# Reshaping a minibinder for a Pedobacter DUF4369 protein

The target is a DUF4369 domain-containing protein from Pedobacter, and the sequence shown may be just one domain of it. Its site spans helices, strands and loops, mixing aromatic and aliphatic side chains with charged ones. The binder is a largely helical chain of 79 residues.

Target sequence: MKHFIYLFLLCISSFTSLAQSIKFTIQGSLKDTKKAKFAYLTTLSHQVPISSDKLLMVTPIKDGKFNFRGTFELDNNTYQHAAVFIEERGNISKEELISKFGQLILITDREKNFKHIILEDIDLVIAEPDQMKTSRIASGGKQTRILYEWFAALRSKNGKLLDFVRKFPDAQMSLDAVAEASSGISPLNQDKLEAAFGSPKELYTLLSERLKKSEKGMALRKKIYHIK

Starting binder: MTLEELRKLLGEEQFRRILARFPHAILAIASAGSPPFGPPAKPLTEEEREAEREEVREIIVELIEEFGPPEVYEALRRR

Predicted starting complex, target first:
């Protein structure tokens, strides 16, 4: 009797491992609407390589306002990178964006500026639609705040990545920050990288026990400590 | 070395594969001049925007040269 109960509970647990989704409401406002006809929300603009399963939404800007509402299905992640941009055209396709991302649009300062965010509830204030990077988050954006602290730590170097992980030891982004920092190390650059960001072992030890015991955390540990 | 020179040296396919190893570090550099919180930012002039673009390109090249995979270092040594 008890063995059937445990086996049944294990089966139920297996079925609860389905993909999760996030709900989002992104609201934007801007004063200068001269060429600001349409707002776009995409998950295509922040990743290389680009998957065809990514989100692209468009909405007309009315009275200097726009909104995006929906759900996004997460694969094996707990957060999703996204970007907002403003255009005169309402018919920009995924294929057109994929072609532009093949030219490293986000990295090489293409003429079109994107506001990089995490897909979540955000109120966005846009001063200049062609300078989207200067846009501000008026409210919401909990994960986006953590993301920009990660960006600041990466740019600052000088041990700031250690401070970031110490500040957010239980944030999924901290686990991803340790994973990315670990992946860039080679014998030729090891000393410089560890001086700038800390060693992979130093970074990993700052993560919470919950993250260390997660599937991704255990896989990262094996990589950092060369366990196979 | 410039970002365009590095792309030509490595070829487009290898260049993209190397950048794909550091997606967040690259995005962090490209976004670093645009904090989303705090006091309102003054809009940049076109000259300031071009200077920022050039600075970002230089930092990306520096990161790839310093923190990239061994094939980047070997390509640079052959020059």
């Amino acid at each position: 009797m008890k063995h059937f109960i445990y086996l049944f509970l294990l089966c139920i647990s297996s079925f609860t491992s389905l993909a999760q989704s996030i709900k989002f409401t992104i609201q934007g406002s801007l004063k200068d609407t001269k060429k600001a006809k349409f707002a776009y929300l995409t998950t295509l603009s922040h990743q290389v390589p680009i998957s065809s399963d990514k989100l692209l939404m468009v909405t007309p800007i009315k009275d200097g306002k726009f909104n995006f509402r929906g759900t996004f299905e997460l694969d094996n992640n707990t957060y999703q990178h996204a970007a907002v941009f403003i255009e005169e055209r309402g018919n920009i396709s995924k294929e057109e964006l994929i072609s532009k991302f093949g030219q490293l649009i986000l990295i090489t300062d293409r003429e079109k500026n994107f506001k990089h965010i995490i897909l979540e509830d955000i109120d966005l204030v846009i001063a200049e639609p062609d300078q989207m990077k200067t846009s501000r988050i008026a409210s919401g954006g909990k994960q986006t705040r953590i993301l920009y602290e990660w960006f600041a730590a990466l740019r600052s170097k000088n041990g700031k990545l250690l401070d970031f992980v110490r500040k957010f030891p239980d944030a999924q982004m901290s686990l991803d920050a340790v994973a990315e920092a670990s992946s860039g190390i080679s014998p030729l650059n090891q000393d410089k990288l560890e001086a700038a960001f800390g060693s992979p072992k130093e970074l990993y030890t700052l993560l919470s026990e919950r993250l260390k015991k997660s599937e991704k955390g255990m896989a990262l540990r094996k990589k950092i400590y060369h366990i196979k | 070395m410039t970002l365009e020179e590095l792309r030509k040296l490595l070829g487009e396919e290898q260049f993209r594969r190397i950048l794909a190893r550091f997606p967040h570090a690259i995005l962090a550099i490209a976004s670093a001049g645009s904090p989303p919180f705090g006091p309102p930012a003054k809009p940049l002039t076109e000259e300031e925007r071009e200077a920022e673009r050039e600075e970002v390109r230089e930092i990306i090249v520096e990161l790839i040269e310093e923190f990239g995979p061994p094939e980047v270092y070997e390509a640079l040594r052959r020059r």

All structures and effects here are computed by a model rather than measured. Every replacement is made in the binder, and each variant is compared with the parent, the best design up to that point.

## A28L and S31E

Q: Do A28L and S31E tend to improve or spoil predicted binding?

A: They tend to spoil it. In the parent's second helix, Ala28 rests against the target's Phe151 and Leu154, and Ser31 against Phe151. The variant cannot be placed reliably. Larger side chains may crowd this patch, but the pair does not reveal which matters.

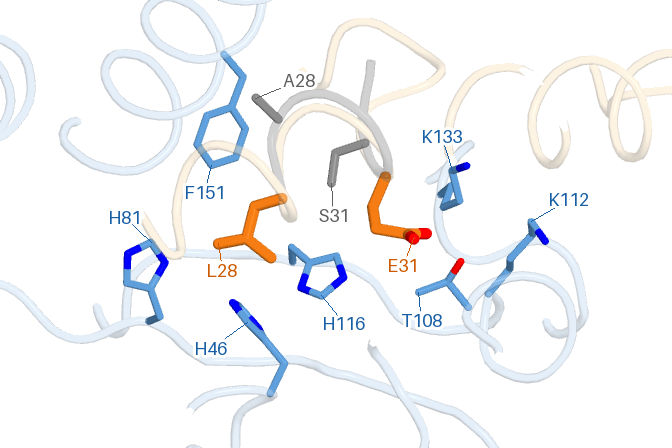
Close-up of S31E and A28L with the target's His116, Lys133 and Phe151, showing old side chains in gray, new ones in orange and target residues in blue. Dashes in these pictures mark polar contacts in a single prediction; the discussion ignores those that don't recur across predictions.

## R16Y, R21E and E52W

Q: Predicted gain, loss or no change from R16Y, R21E and E52W?

A: Loss, with no trustworthy pose. In the parent, Arg16 hydrogen-bonds to the backbone of the target's Gly102, Arg21 grazes its Glu180 and Ser183, and Glu52 forms a salt bridge with its Lys133. Tryptophan cannot keep that bridge, and Glu21 might repel the target's Glu180, though neither cause is isolated.

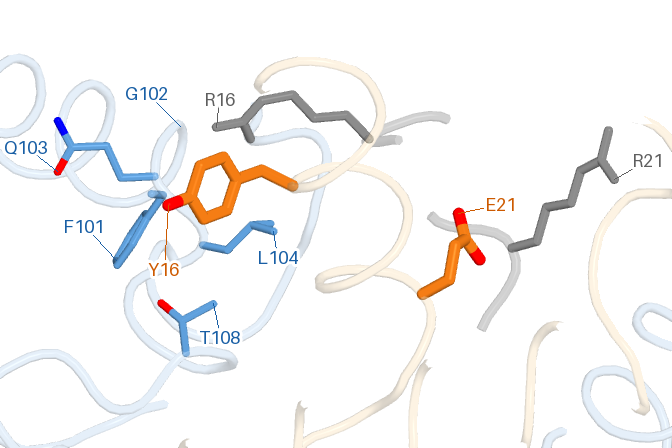
R21E and R16Y, laid onto the parent's pose, with the target's Phe101, Gly102 and Leu104.

## Y73W

Q: What is the expected effect of Y73W on binding?

A: Essentially none is expected. Tyr73, in the fourth helix, lies against the target's Leu188. Tryptophan keeps that contact and reaches the target's Asn189, while the backbone of the binder's Glu66 loses its hydrogen bond to Asn189. Either ring seems adequate here.

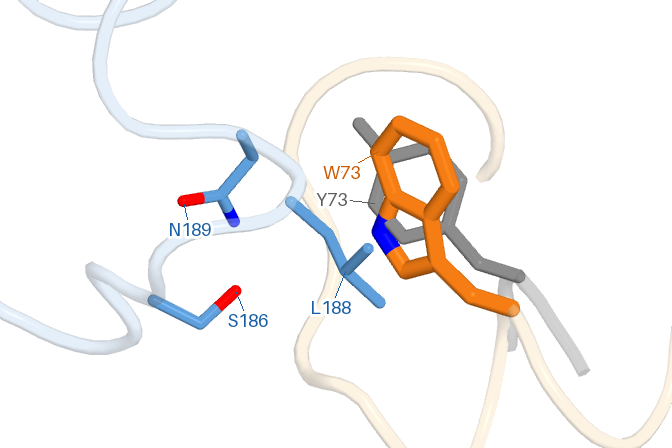
Y73W with the target's Ser186, Leu188 and Asn189.

## F37Y

Q: Would F37Y be a predicted step backward or forward?

A: More like standing still. The binder's loop residue Phe37 leans on the target's Ile137 and Arg145 and hydrogen-bonds through its backbone to Arg136. Tyrosine only brushes these residues, and the binder also loses links to the target's Lys133, Arg155 and Asn189. The contacts do not explain why this costs so little.

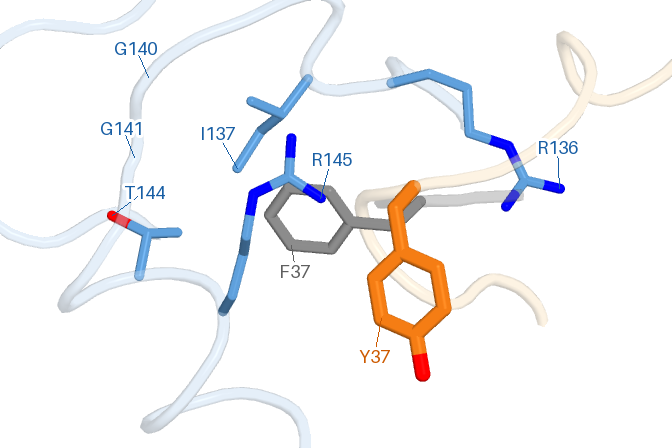
F37Y with the target's Arg136, Ile137 and Arg145.

## S31E

Q: Compared with the parent, how does S31E alone fare in predicted binding?

A: It improves, and this variant becomes the parent. Like serine, Glu31 touches the target's Phe151, but it also lies against Tyr148 and hydrogen-bonds to it. The longer reach and polar tip probably suit these aromatic residues. Elsewhere, the binder's Leu27 gains contact with the target's Gln47, while its Glu55 loses a salt bridge to Arg155. In hindsight, A28L is the likely liability in the earlier pair.

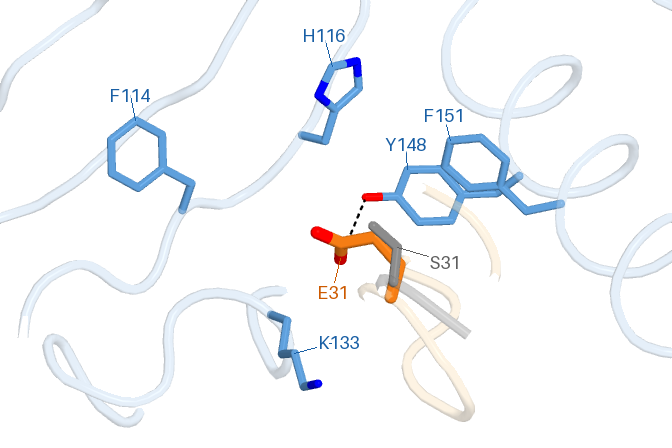
S31E with the target's His116, Tyr148 and Phe151.

## L19A and I26V

Q: Is modelled binding lower or higher after L19A and I26V?

A: Much lower, and the pose becomes uncertain. In the parent's second helix, Leu19 meets the target's Leu104, while Ile26 skims its Gln47 and Ile107. Both replacements trim nonpolar bulk, which could weaken the interface or the binder's own core.

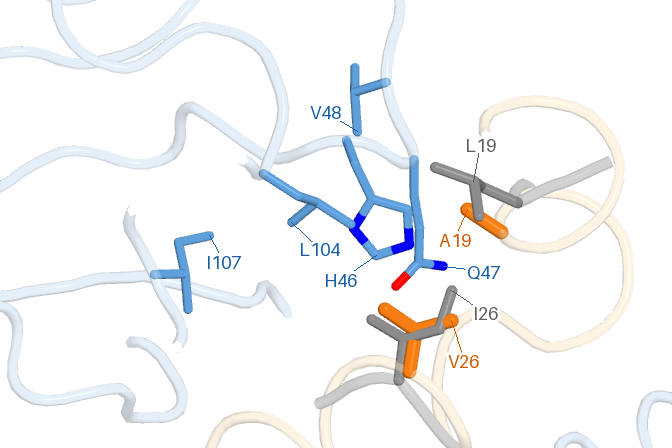
I26V and L19A with the target's Gln47, Leu104 and Ile107.

## P23A, G33Y and E50R

Q: Do P23A, G33Y and E50R tend to improve or spoil predicted binding?

A: They tend to spoil it. The binder's Pro23 sits against the target's Gln47 and Glu180, whereas alanine meets His46. Position 33 hardly reaches the target's Arg155 before or after, and position 50 has no lasting contact. Backbone hydrogen bonds vanish from the binder's Arg21 to the target's Ser183, and from His24 and Ala25 to the target's Glu180. The second helix may be seated less well, though no single replacement can be blamed.

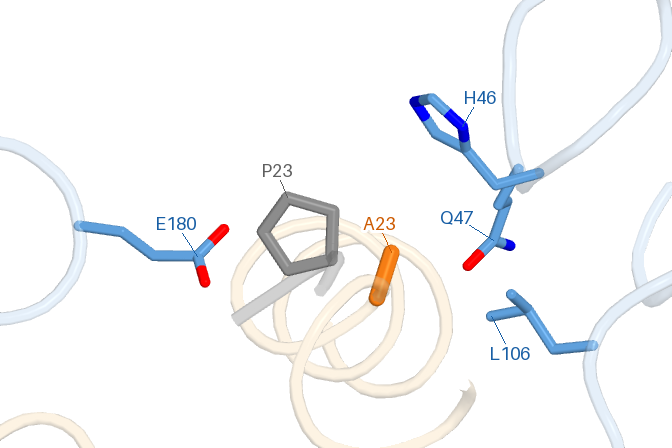
P23A with the target's His46, Gln47 and Glu180.

## L27I, A30L and A41P

Q: Predicted gain, loss or no change from L27I, A30L and A41P?

A: No real change. Ile27 keeps leucine's contacts with the target's His116 and Phe151, trading Gln47 for His46. Leu30 lacks the backbone hydrogen bond that alanine makes to the target's Lys133. In the binder's loop, Pro41 touches the target's Thr134 just as alanine does. Each may be tolerated, or their effects may cancel.

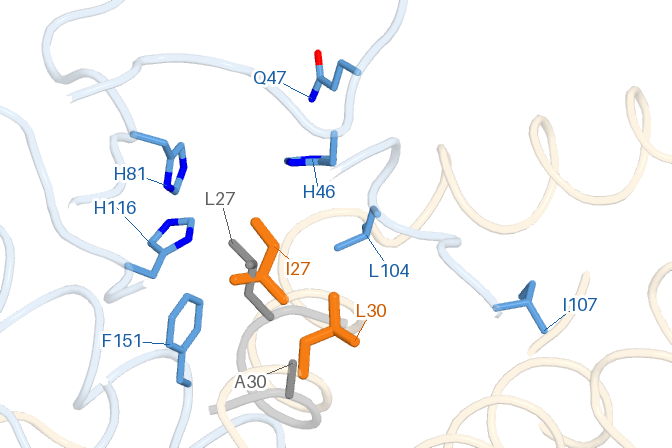
L27I and A30L with the target's His46, His116 and Phe151.

## E4L and A30L

Q: What is the expected effect of E4L and A30L on binding?

A: They are expected to enhance it, and both carry forward. Position 4, in the first helix, has no stable target contact as either residue. Leu30 has none either, and again gives up the bond to the target's Lys133. The contacts leave the gain unexplained; leucine may stabilize the binder's helices.

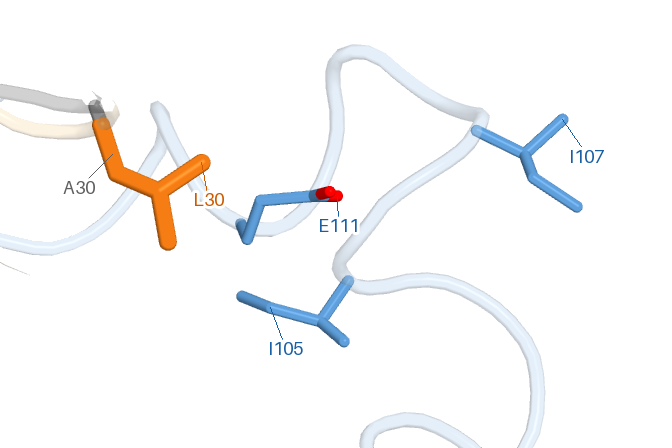
A30L with the target's Ile105, Ile107 and Glu111.

## P43L

Q: Would P43L be a predicted step backward or forward?

A: A large step backward. The binder's loop residue Pro43 rests on the target's Glu128, whereas leucine meets Ala127. Earlier in the loop, Ser34 loses its backbone hydrogen bond to the target's Lys115, and Pro36 loses contact with the target's Lys115 and Arg136. Proline restricts the backbone, so it probably holds this loop in a shape that fits.

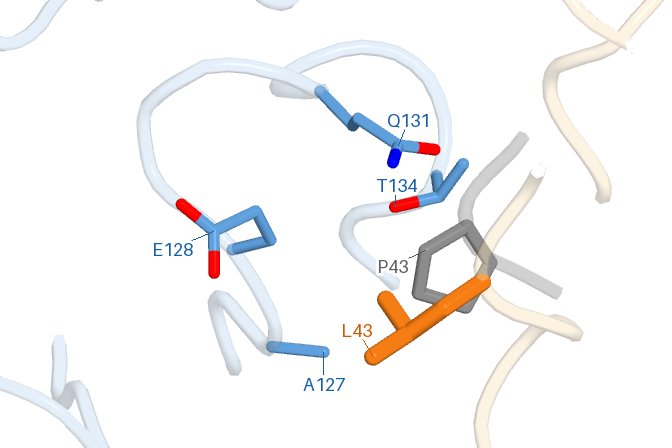
P43L with the target's Ala127, Glu128 and Thr134.

## L27Q and P43L

Q: Compared with the parent, how do L27Q and P43L fare in predicted binding?

A: It declines sharply, and no dependable pose emerges. The parent's Leu27 lies against the target's His116 and Phe151, and its Pro43 against Glu128. Since P43L alone causes a large predicted loss, this pair says little about glutamine at 27.

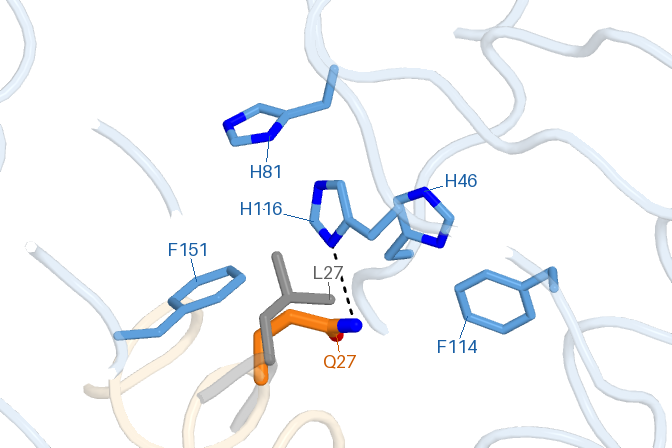
L27Q with the target's His46, His116 and Phe151.

## P23R, L27Q and I59E

Q: Is modelled binding lower or higher after P23R, L27Q and I59E?

A: Much higher, so this variant becomes the parent. Gln27 keeps leucine's contacts with the target's His116 and Phe151, adds His46, and hydrogen-bonds to His116. In the third helix, Ile59 has no lasting contact, but Glu59 forms a salt bridge with the target's Arg155. Arg23 only grazes the target's His46, Gln47 and Glu180, whereas proline sits firmly against Glu180.

The pose also shifts. The binder's Arg21 now lies along the target's Ala181, Ser183 and Ile185, giving up its backbone bond to Ser183. The binder's His24 loses a hydrogen bond to His81, and its Ala28 leaves Leu154. The new polar pairings plausibly help, but credit belongs to the replacements as a group.

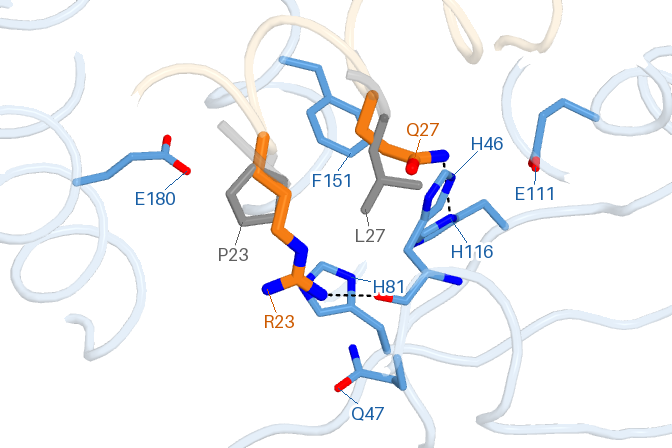
L27Q and P23R with the target's His46, Gln47, His116, Phe151 and Glu180.

## S34D, K42N and E66D

Q: Do S34D, K42N and E66D tend to improve or spoil predicted binding?

A: They tend to spoil it. The binder's Ser34 hydrogen-bonds to the target's Lys115 through both backbone and side chain, and touches Lys133. Aspartate loses those bonds and only skims Lys133 and Thr134. Position 42 stays marginal, and Asp66 keeps glutamate's salt bridge to the target's Lys192. The weakened loop anchor is a plausible cause, despite new contacts with the target's His81, Thr134 and Tyr148.

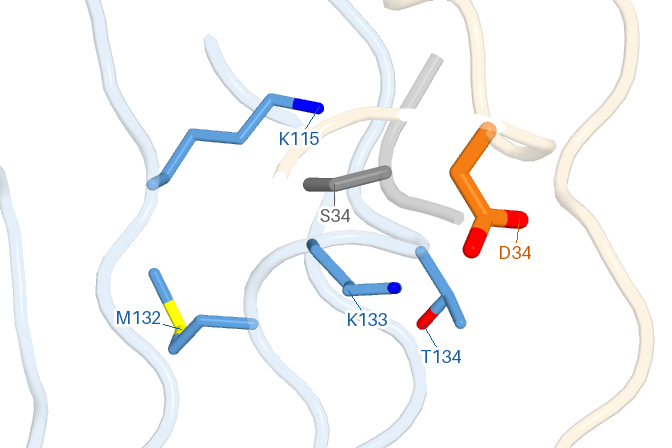
S34D with the target's Lys115, Lys133 and Thr134.

## R7D and E66D

Q: Predicted gain, loss or no change from R7D and E66D?

A: Loss. Position 7, in the first helix, has no regular target contact before or after. Asp66, in the third helix, still pairs with the target's Lys192, and the binder's Glu31 regains a hydrogen bond to Tyr148 that the current parent lacks. These contacts do not account for the decline. Both variants carrying E66D fall behind, which casts suspicion on the shorter acid without isolating it.

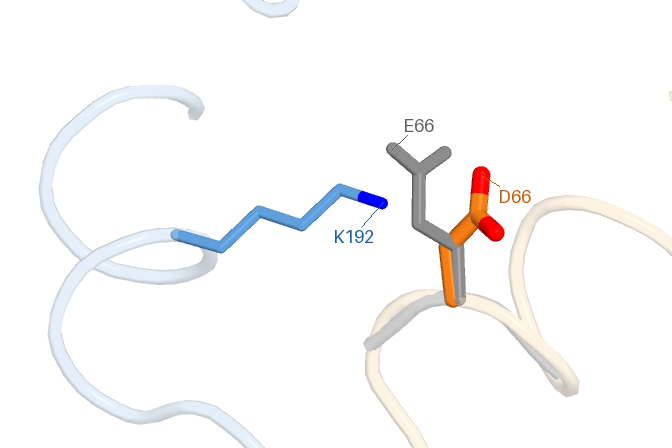
E66D with the target's Lys192.

## R23N

Q: What is the expected effect of R23N on binding?

A: Little or none is expected. Asn23 exchanges arginine's glancing contacts for a hydrogen bond to the target's Gln47. The binder also gains salt bridges to the target's Glu111 and Lys112, but its Gln27 lets go of His116 and its Pro40 of Arg136. These changes may offset one another, and arginine appears unnecessary at 23.

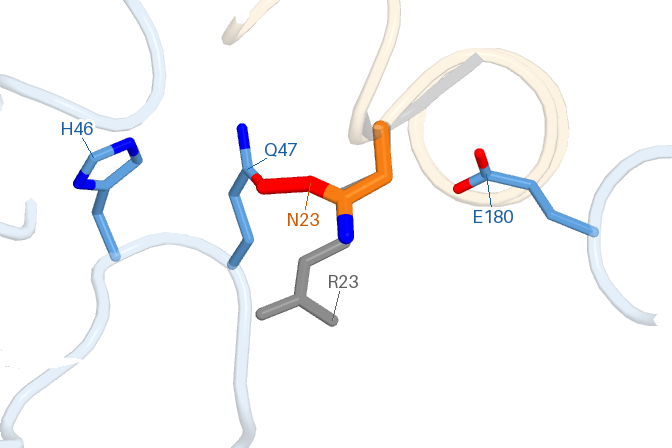
R23N with the target's His46, Gln47 and Glu180.

## L19M and P40A

Q: Would L19M and P40A be a predicted step backward or forward?

A: Neither, really. In this pose, the binder's position 19 has no persistent target contact as leucine or methionine. Its loop residue Pro40 rests on the target's Arg136, while alanine just brushes Thr134, and its Glu31 regains the bond to Tyr148. This proline seems less important than Pro43.

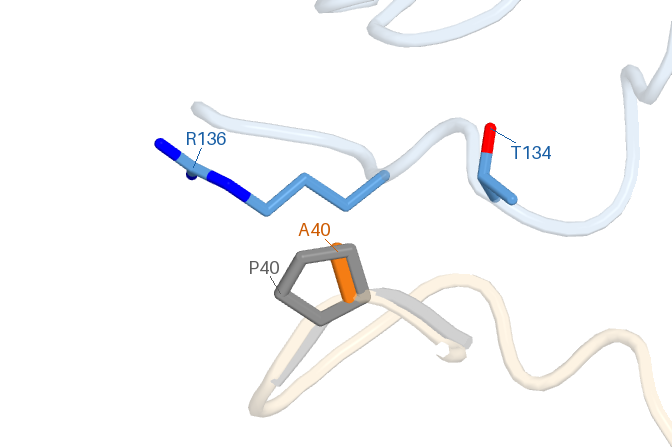
P40A with the target's Thr134 and Arg136.

## A28N and F37W

Q: Compared with the parent, how do A28N and F37W fare in predicted binding?

A: It declines sharply, leaving no reliable pose. The parent's Ala28 fits against the target's Phe151 and Arg155, and its Phe37 against Ile137 and Arg145. Both replacements add bulk at contact points. Crowding at 28 would agree with the A28L result, but the large tryptophan ring could also be responsible.

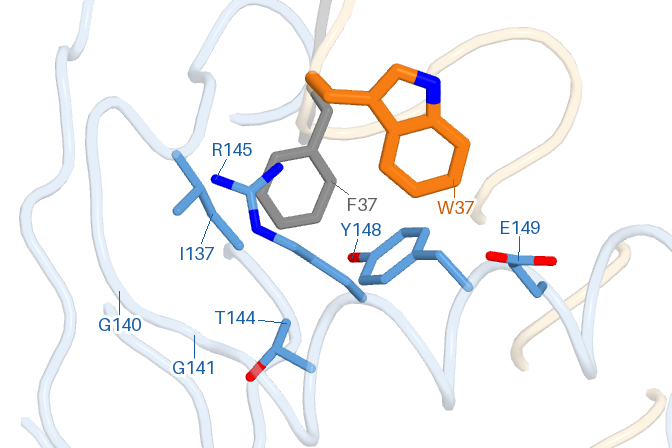
F37W with the target's Ile137, Arg145 and Tyr148.

## The best design

The overall best carries E4L, P23R, L27Q, A30L, S31E and I59E. Its modelled interface is confident, and it is predicted to bind far better than the starting binder.

Final binder: MTLLELRKLLGEEQFRRILARFRHAIQAILEAGSPPFGPPAKPLTEEEREAEREEVREEIVELIEEFGPPEVYEALRRR

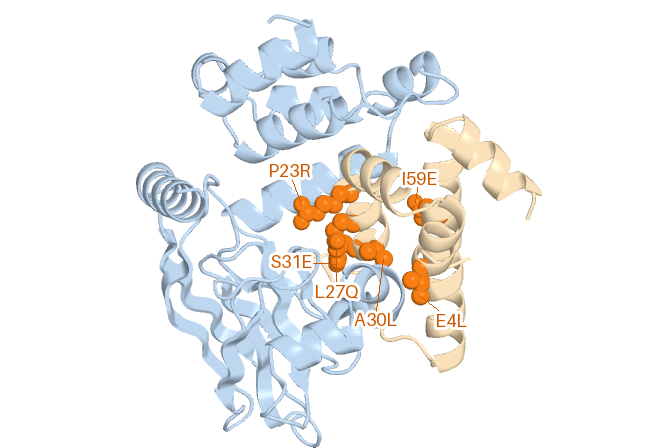
The whole final complex, with the target in pale blue, the binder in pale orange and side chains that differ from the start as orange spheres.

## What this target wants from a binder

The predictions favor a second helix that fits closely against the target's His116, Tyr148 and Phe151, with long polar side chains at 27 and 31 and a small one at 28. Glu31 is the only gain traced to a single replacement, although its hydrogen bond comes and goes. On the same helix, the binder's Arg21, Phe22 and His24 cover the target's Trp150, Glu180 and Ile185.

In the binder's loop, the predictions favor keeping Pro43, with Ser34 bonded to the target's Lys115, Pro36 against Ile137, and phenylalanine or tyrosine at 37. In the third helix, glutamates at 52, 59 and 66 pair with the target's Lys133, Arg155 and Lys192, respectively. The binder's Leu63 and Phe67 supply nonpolar contact with the target's Phe197, and either tyrosine or tryptophan at 73 covers its Leu188.

The clearest replacement to avoid is P43L. On evidence from combined replacements only, the predictions also discourage enlarging Ala28, shrinking Leu19 and Ile26 together, tryptophan at 37 or 52, and aspartate at 34 or 66.